The starting design is a nanobody modelled against a bacterial YkgJ family cysteine cluster protein. Residues are numbered sequentially along each chain, not by an antibody numbering scheme.

Target sequence: MKKPFKYSNTPLSIHQKIEIAQTLYKNRRNEFISNPYINNLLEKLREKIDITRKALFKSGIFAICKHCDEEGGSCCGAGIENRYDVVLLLINLLLGVSLPEKRFESKSCFFLNKNGCTLAARHDLCVNYLCSKIKESLTLDEIIKVQTLAGDELDTLFLVHETIKKFIRY

Starting nanobody: DVQLQESGGGLVQAGGSLRLSCAASGSIRSFIIIGWWRQAPGKEREFVARIIYGLYTDLADSVKGRFTISIDSAENTLALQMNRLKPEDTAVYYCFAEDDNDYWGQGTQVTVSS

Modelled complex:
Amino acid sequence: MKKPFKYSNTPLSIHQKIEIAQTLYKNRRNEFISNPYINNLLEKLREKIDITRKALFKSGIFAICKHCDEEGGSCCGAGIENRYDVVLLLINLLLGVSLPEKRFESKSCFFLNKNGCTLAARHDLCVNYLCSKIKESLTLDEIIKVQTLAGDELDTLFLVHETIKKFIRY
Amino acid sequence: DVQLQESGGGLVQAGGSLRLSCAASGSIRSFIIIGWWRQAPGKEREFVARIIYGLYTDLADSVKGRFTISIDSAENTLALQMNRLKPEDTAVYYCFAEDDNDYWGQGTQVTVSS
Repeated sequence: MKKPFKYSNTPLSIHQKIEIAQTLYKNRRNEFISNPYINNLLEKLREKIDITRKALFKSGIFAICKHCDEEGGSCCGAGIENRYDVVLLLINLLLGVSLPEKRFESKSCFFLNKNGCTLAARHDLCVNYLCSKIKESLTLDEIIKVQTLAGDELDTLFLVHETIKKFIRY
Repeated sequence: DVQLQESGGGLVQAGGSLRLSCAASGSIRSFIIIGWWRQAPGKEREFVARIIYGLYTDLADSVKGRFTISIDSAENTLALQMNRLKPEDTAVYYCFAEDDNDYWGQGTQVTVSS
């Protein structure tokens, strides 16, 4: 972090980040979609997300998290949304996700509704996290497989994120 | 290295207007953030107005309704239109730009007499 002068910090709210992402999407969507390199990367990311989600379903992780949420123990608490930057939100729009205008539940992450997380591309904390309940329920082989696929998804997401970040500056 | 040059500062009576300009050596639209901060004597530099990704405008509460920020793409300049100026607006106004690095101009003095 570079702060050569003492000055007041003005962080963006989640509502501001969503509004900026929507504005970029509205004004520049066709630029991203018509770029063959960006479009190819977005399609690769879609595929990696799908592979990871299938592995999470097959391993039983979604069932564990659903049960935990029903008992009021969800790890997707309010404030997690602050880890999301404008570019990651824009990527979700480009993947076809609609961003909510309001928090669904006051004690939960901005993006969590009754059916789970509404985002397709998620922050590495959200994708990588395996709580103790999950680790106790899975074999070592299952954990390694899920983490390997999550890592592959996140590597692709990083490339998409940095590519779009640079592209926006033009 | 990016260079930022402010102009348009001066002395004005309360209730008056000033228009500040900031010229950039690089393309203004290439910055993640471009905007204005100000610093009164003995105080921290404080946020005034910014444009994010060349599209989204954000203003400090203390200046909303009085100040307008804009980019002139043809001139490659950032402008701050300051209306209904108050003595508390007296400060050195700094142009700021952010990409991977932070860049500050030298500042221009705005003095609002009562």

The nanobody sits on the target using both its loops and its framework. In CDR2, Ile52, Tyr53, Leu55 and Tyr56 cover a largely helical surface that includes the target's Leu12, Glu19, Ile20, Thr23, Leu24, Val86 and Ile168. The binder's Arg50 hydrogen-bonds to the backbone of target Thr10, and its Asp58 to target Gln16.

Framework residues Trp37, Glu44, Arg45, Phe47 and Trp104 lie along the target's N-terminal loop, from Phe5 to Thr10. Near the other end of the target chain, Arg169 makes a salt bridge with binder Asp99 and a hydrogen bond with the backbone of binder Ser30.

All structures and effects on binding described here come from computed models of the complex, not from measurements. Each step mutates the working design, meaning the best one so far, and is compared with it.

## Step 1: R50S, Y53F and Y56M

With R50S, Y53F and Y56M together, the modelled interface deteriorates sharply. The nanobody has no reliable placement, so there are no new contacts to read.

Serine is probably too short to replace Arg50's hydrogen bond to the target's Thr10 backbone. Phenylalanine keeps the ring that Tyr53 sets against target Leu24, Val86 and Ile168 but drops the hydroxyl, and methionine replaces the ring lying on target Glu19 and Ile20 with a flexible chain. Any of these could be responsible. The starting design stays.

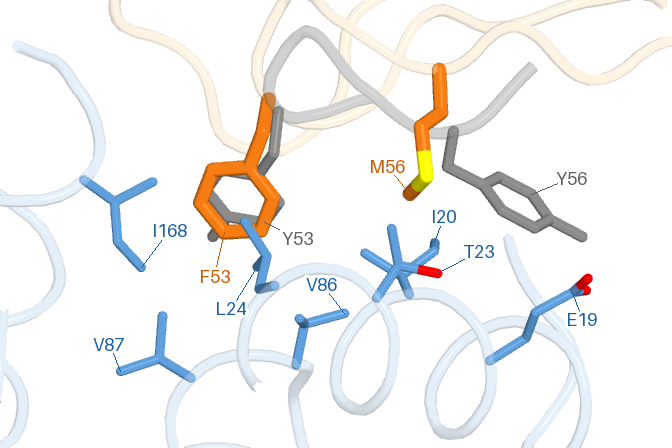
Y53F and Y56M near target Glu19, Ile20, Leu24, Val86 and Ile168, with old side chains in gray, new ones in orange and target residues in blue. Dashes in these pictures mark polar contacts in a single prediction; only those that persist from model to model count as bonds in the text.

## Step 2: R29K

R29K leaves the modelled interface essentially unchanged. In CDR1, Arg29 only grazes the target's Arg169, and lysine does the same. Exchanging one long, positive side chain for another at the rim seems to matter little, and the mutation is not kept.

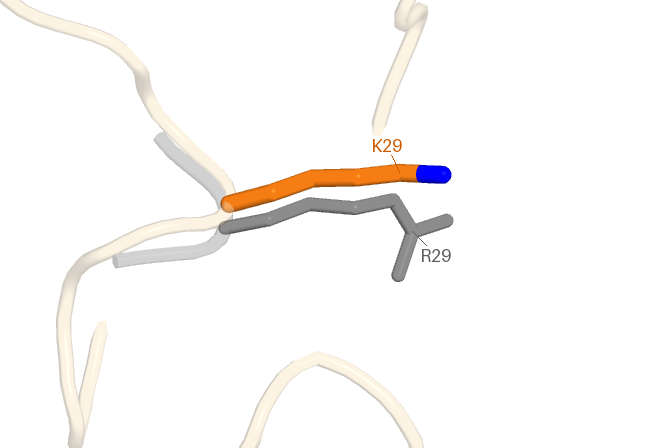
R29K, with no target residue near enough to be drawn.

## Step 3: Y56E

Y56E alone makes the modelled interface deteriorate severely, and the pose becomes uncertain. Tyr56 rests on the target's Glu19 and Ile20, where a flat ring can cover both the isoleucine and the hydrocarbon stem of the glutamate. A glutamate on the binder offers less nonpolar surface and would bring negative charge close to Glu19. Both effects plausibly contribute, and tyrosine stays.

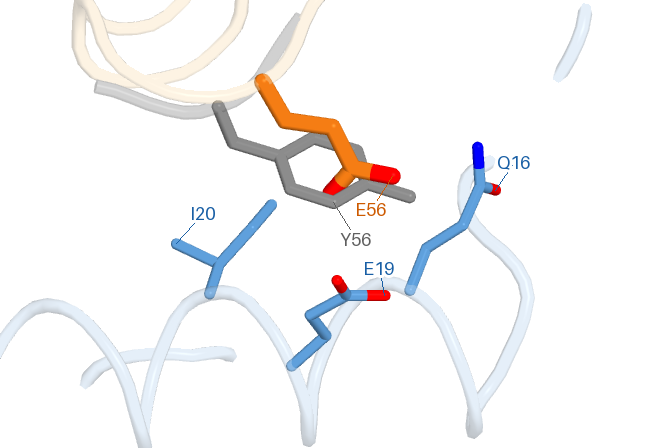
Y56E beside target Gln16, Glu19 and Ile20.

## Step 4: S30R, Y56H and N101T

Combining S30R, Y56H and N101T causes a large deterioration in the modelled interface. No dependable pose emerges.

Ser30 bonds to the target's Arg169 through its backbone, so an arginine here could put two positive charges together. Histidine at 56 is aromatic, but smaller and more polar than tyrosine, and may cover target Ile20 less well. Asn101 in CDR3 has only a glancing contact with target Lys2. The effects cannot be separated, and all three mutations are dropped.

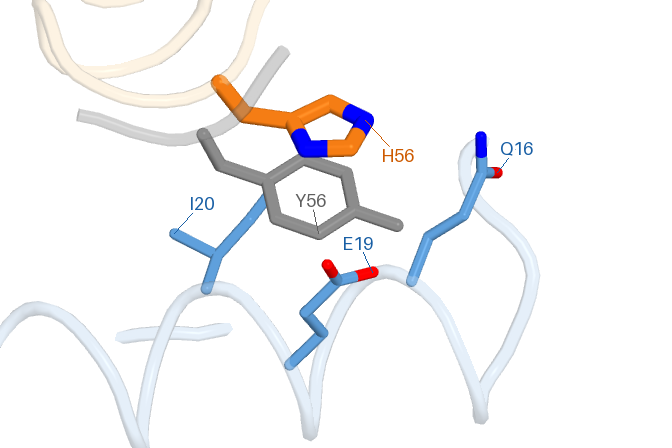
Y56H with target Gln16, Glu19 and Ile20.

## Step 5: R50E

Under R50E, the modelled interface deteriorates heavily. The binder's arginine donates a hydrogen bond to the backbone of target Thr10, whereas glutamate is shorter, oppositely charged and normally unable to donate one. The new pose is too uncertain to inspect, but this single mutation suggests that Arg50 helps hold the target's N-terminal loop. Arginine is retained.

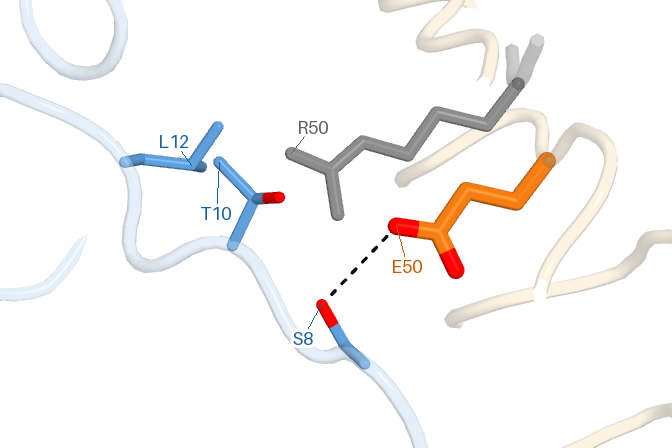
R50E next to target Ser8, Thr10 and Leu12.

## Step 6: S30T, D58P and N101F

The modelled interface deteriorates greatly when S30T, D58P and N101F are made together. Again, the complex has no trustworthy arrangement.

Threonine adds a branch beside the backbone that bonds to target Arg169. Proline removes the side chain that hydrogen-bonds to target Gln16 and constrains the end of CDR2. Phenylalanine puts a bulky hydrophobic group at a position that only brushes target Lys2. No single cause can be picked out, and the working design is unchanged.

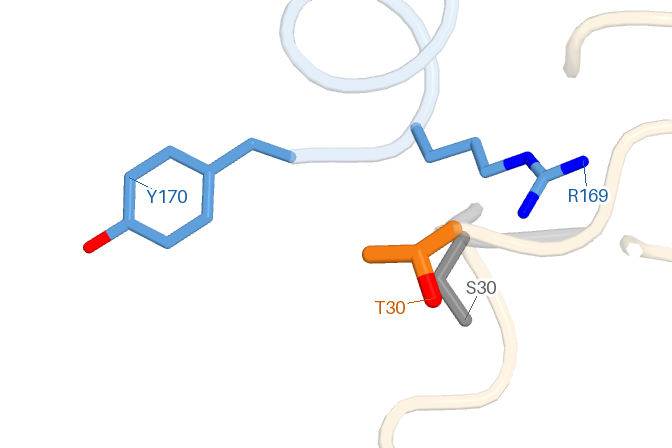
S30T near target Arg169 and Tyr170.

## Step 7: I52F, L55D and Y56M

I52F, L55D and Y56M make the modelled interface deteriorate drastically, leaving no credible pose. All three alter the nonpolar face of CDR2.

Ile52 fits against the target's Leu12 and Ile20, where phenylalanine may be too bulky. Leu55 covers target Thr23 and Leu24, which offer no countercharge for an aspartate. Methionine again removes the ring at 56, though it has not been tested alone. These are plausible costs rather than separate findings, and the set is discarded.

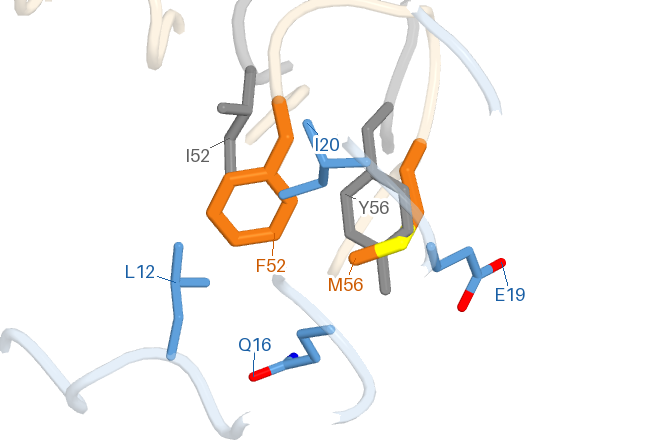
I52F and Y56M among target Leu12, Gln16, Glu19 and Ile20.

## Step 8: D58T

D58T brings a steep deterioration of the modelled interface. Asp58 hydrogen-bonds to the target's Gln16, and with threonine the nanobody has no well-defined position. Threonine can also form hydrogen bonds, but it is neutral, branched and shorter in reach. It may miss Gln16 or disturb the local shape of the binder. Aspartate stays.

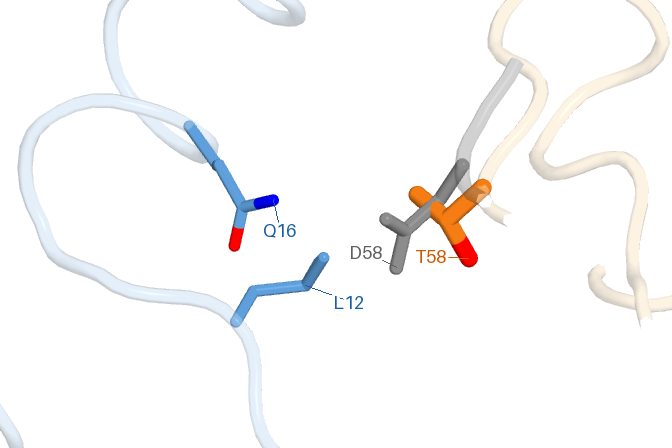
D58T alongside target Leu12 and Gln16.

## Step 9: I32D, I33V and L55V

With I32D, I33V and L55V, the modelled interface improves greatly. Ile32 in CDR1 had no stable contact with the target, while Asp32 forms a salt bridge with target Arg169. Position 33 makes no lasting contact as either residue. Val55 covers target Thr23 and Leu24 as leucine did, with a smaller side chain.

Other contacts shift too. Binder Asp100 gains a salt bridge to target Lys165, and binder Tyr56 a hydrogen bond to target Gln16. The backbone hydrogen bonds from binder Ser30 to target Arg169 and from binder Arg45 to target Ser8 disappear.

Better charge pairing with the target's basic patch is an attractive explanation, but the valines may also help the loops settle. All three mutations enter the working design.

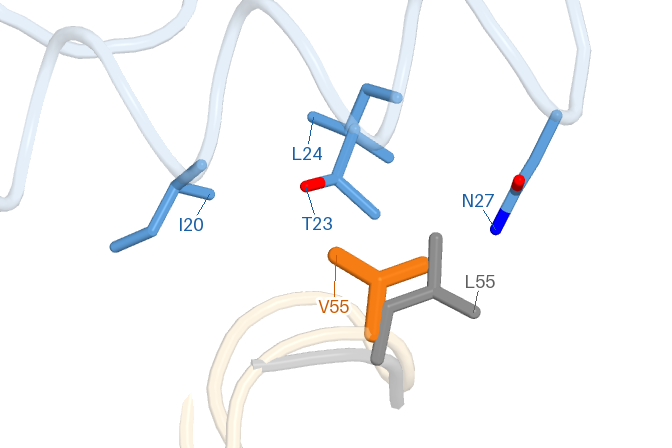
L55V with target Ile20, Thr23, Leu24 and Asn27.

## Step 10: D58P

Tried alone on the new working design, D58P makes the modelled interface deteriorate. Asp58 now only skims the target's Leu12 and Gln16, and proline has no persistent contact at all. Binder Arg50 also stops packing against target Thr10.

Given that threonine was costly too, Asp58 may matter partly by supporting the surrounding structure, including Arg50, even when its direct contact is slight. It is kept.

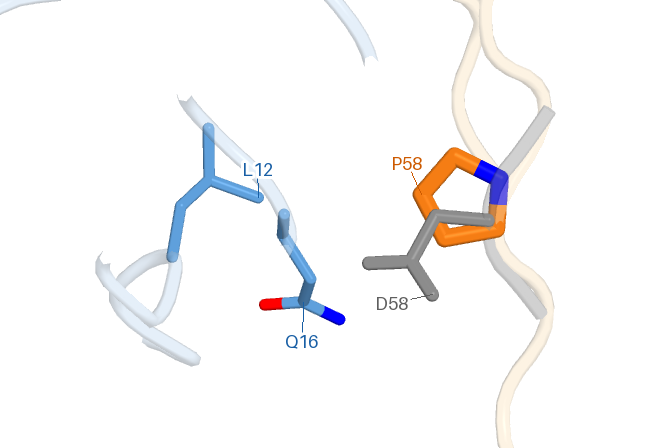
D58P near target Leu12 and Gln16.

## Step 11: R29S, D32I and Y53F

After R29S, D32I and Y53F, the modelled interface deteriorates by a wide margin. Returning position 32 to isoleucine removes its salt bridge with target Arg169 and leaves a faint contact with target Lys165. Binder Asp99 picks up a salt bridge to Arg169, without making up the loss.

Ser29 grazes Arg169 as arginine did, and Phe53 keeps tyrosine's contacts with target Leu24, Val86 and Ile168. Losing Asp32 is therefore the likeliest cause, although the other mutations are not cleared. None is carried forward.

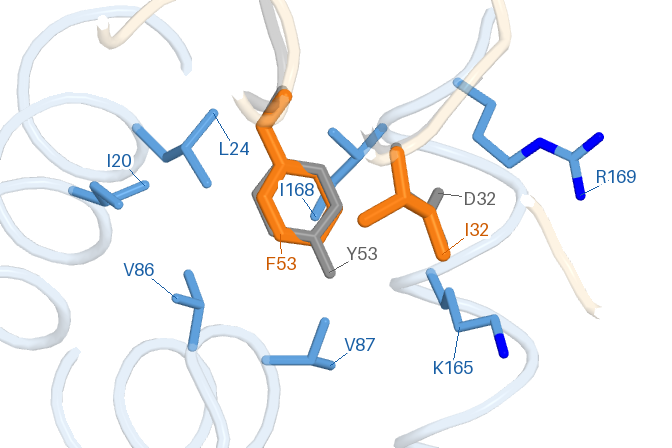
Y53F and D32I with target Leu24, Val86, Lys165, Ile168 and Arg169.

## Step 12: Y53H, Y56Q and D100Q

A major deterioration of the modelled interface follows Y53H, Y56Q and D100Q. The pose is no longer reliable.

Histidine puts a smaller, more polar ring at the hydrophobic patch around target Leu24. Glutamine at 56 could still hydrogen-bond to target Gln16, but lacks the ring that covers Glu19 and Ile20. Neutralizing binder Asp100 removes a possible repulsion from target Glu162, at the price of salt bridges to Lys165 and Arg169. The blame cannot be divided, and the working design stands.

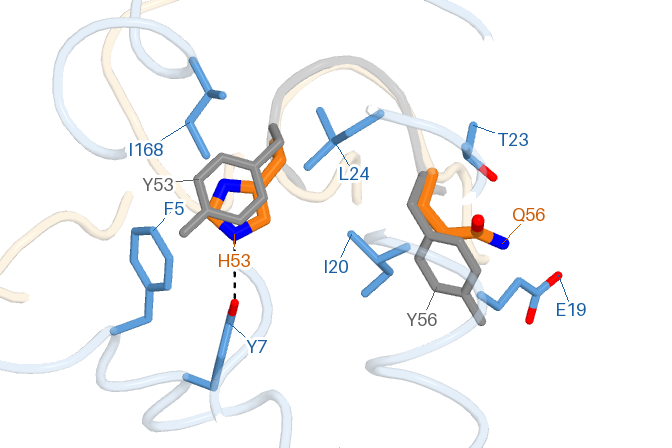
Y53H and Y56Q with target residues including Glu19, Ile20, Thr23, Leu24 and Ile168.

## Step 13: S30G, Y53W and D99E

The modelled interface deteriorates with S30G, Y53W and D99E. Trp53 retains the contacts with target Leu24, Val86 and Ile168 and also reaches Ile20 and Val87. Positions 30 and 99 remain at the fringe of target Arg169.

The contacts do not explain the decline. The larger ring might fit awkwardly, or glycine might loosen CDR1. Touching more of the target is no guarantee of a better model, and these mutations are set aside.

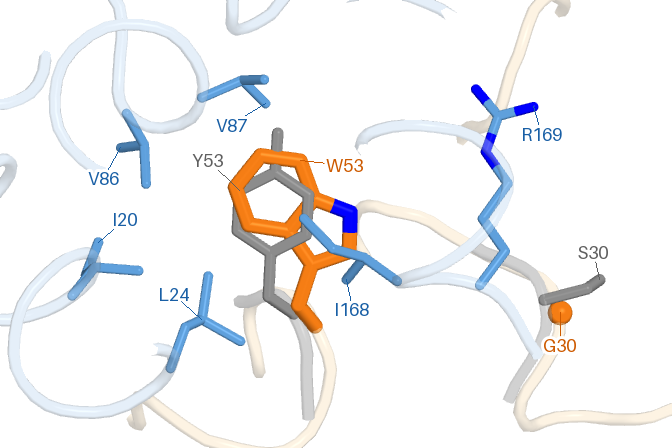
Y53W and S30G with target Ile20, Leu24, Val86, Val87, Ile168 and Arg169.

## Step 14: D102Q

D102Q improves the modelled interface. Asp102 in CDR3 had no consistent target contact, but glutamine hydrogen-bonds to the target's Lys3 and Tyr7. Backbone hydrogen bonds from binder Arg45 and Phe47 to target Ser8 also return.

Glutamine is one carbon longer than aspartate, and its amide can both donate and accept hydrogen bonds. That reach and versatility probably help seat the target's N-terminal loop against the framework. Gln102 joins the working design.

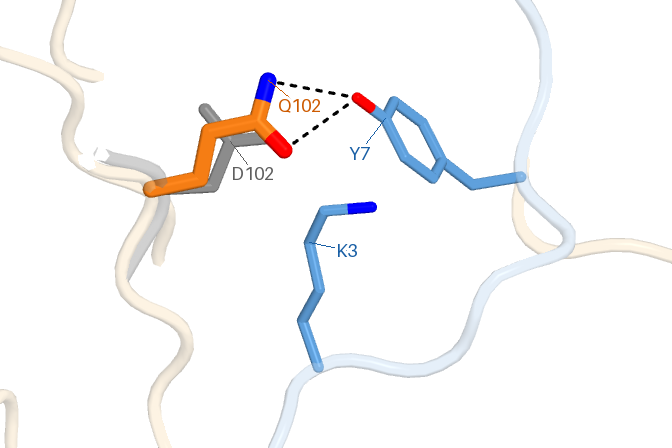
D102Q beside target Lys3 and Tyr7.

## Step 15: D99N

With D99N, the modelled interface holds about level. Both aspartate and asparagine make only marginal contact with target Arg169. The close approach of binder Asp100 to target Glu162 goes away, with no clear benefit.

The charge at 99 appears dispensable here, perhaps because the binder's Asp32 and Asp100 already pair with Arg169. The working design keeps Asp99.

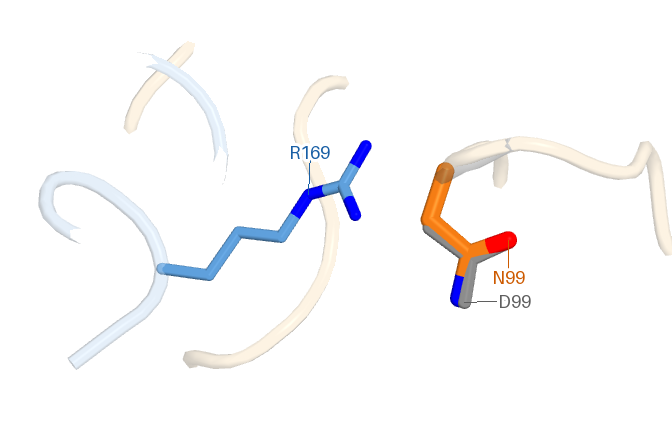
D99N near target Arg169.

## Step 16: Q102I

On making Q102I, the modelled interface deteriorates. Isoleucine packs against target Tyr7, but its side chain cannot make glutamine's hydrogen bonds to Lys3 and Tyr7. Binder Trp37 and Arg45 also lose their packing on Tyr7, and Arg45 loses its backbone bond to target Ser8.

Since both aspartate and isoleucine do less well, this position seems to suit a longer, neutral hydrogen-bonding side chain. Glutamine stays.

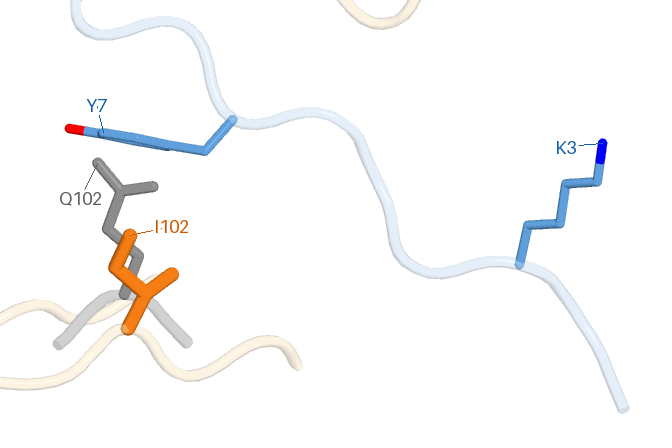
Q102I with target Lys3 and Tyr7.

## Step 17: R29H

R29H makes no appreciable difference to the modelled interface. Histidine, like arginine and lysine, only brushes target Arg169. Position 29 seems to contribute little directly, and Arg29 remains.

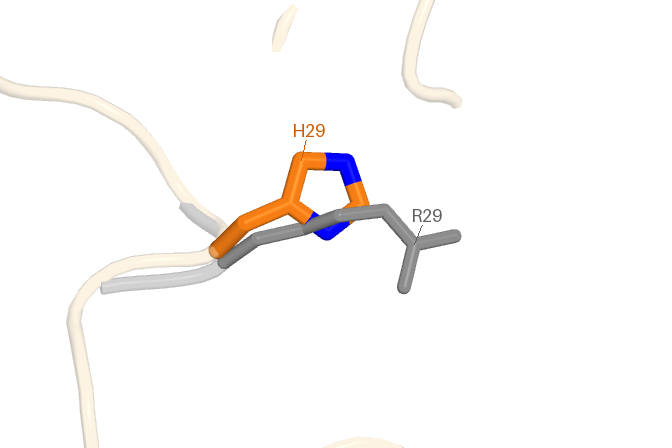
R29H, with no target residue within drawing range.

## What this target favors

The best design is the one from step 14, carrying I32D, I33V, L55V and D102Q. Its modelled interface is greatly improved over the start and is predicted with confidence.

Final nanobody: DVQLQESGGGLVQAGGSLRLSCAASGSIRSFDVIGWWRQAPGKEREFVARIIYGVYTDLADSVKGRFTISIDSAENTLALQMNRLKPEDTAVYYCFAEDDNQYWGQGTQVTVSS

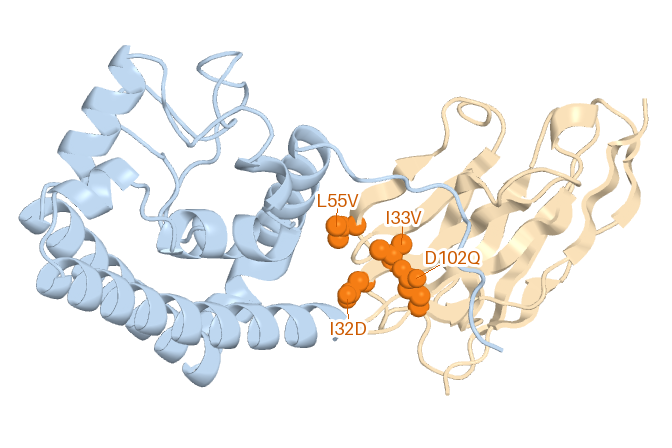
The final complex, with the target in pale blue, the binder in pale orange and side chains that differ from the start as orange spheres.

On the target's helical face, the predictions favor a nonpolar CDR2: Ile52 against Leu12 and Ile20, Tyr53 against Leu24, Val86 and Ile168, Val55 against Thr23 and Leu24, and Tyr56 against Gln16, Glu19 and Ile20. The evidence is most direct at 56, since the other positions were changed only in combinations.

At the target's Lys165 and Arg169, they favor acidic partners, supplied by binder Asp32 and Asp100. Along the N-terminal loop, they favor hydrogen bonds from binder Gln102 to Lys3 and Tyr7 and from binder Arg50 to Thr10. The framework's Trp37, Arg45, Phe47 and Trp104 complete that contact.

The models argue against glutamate at binder positions 50 and 56, threonine or proline in place of Asp58, and aspartate or isoleucine at 102. Positions 29 and 99 tolerate the single substitutions tried, but offer no predicted gain in binding.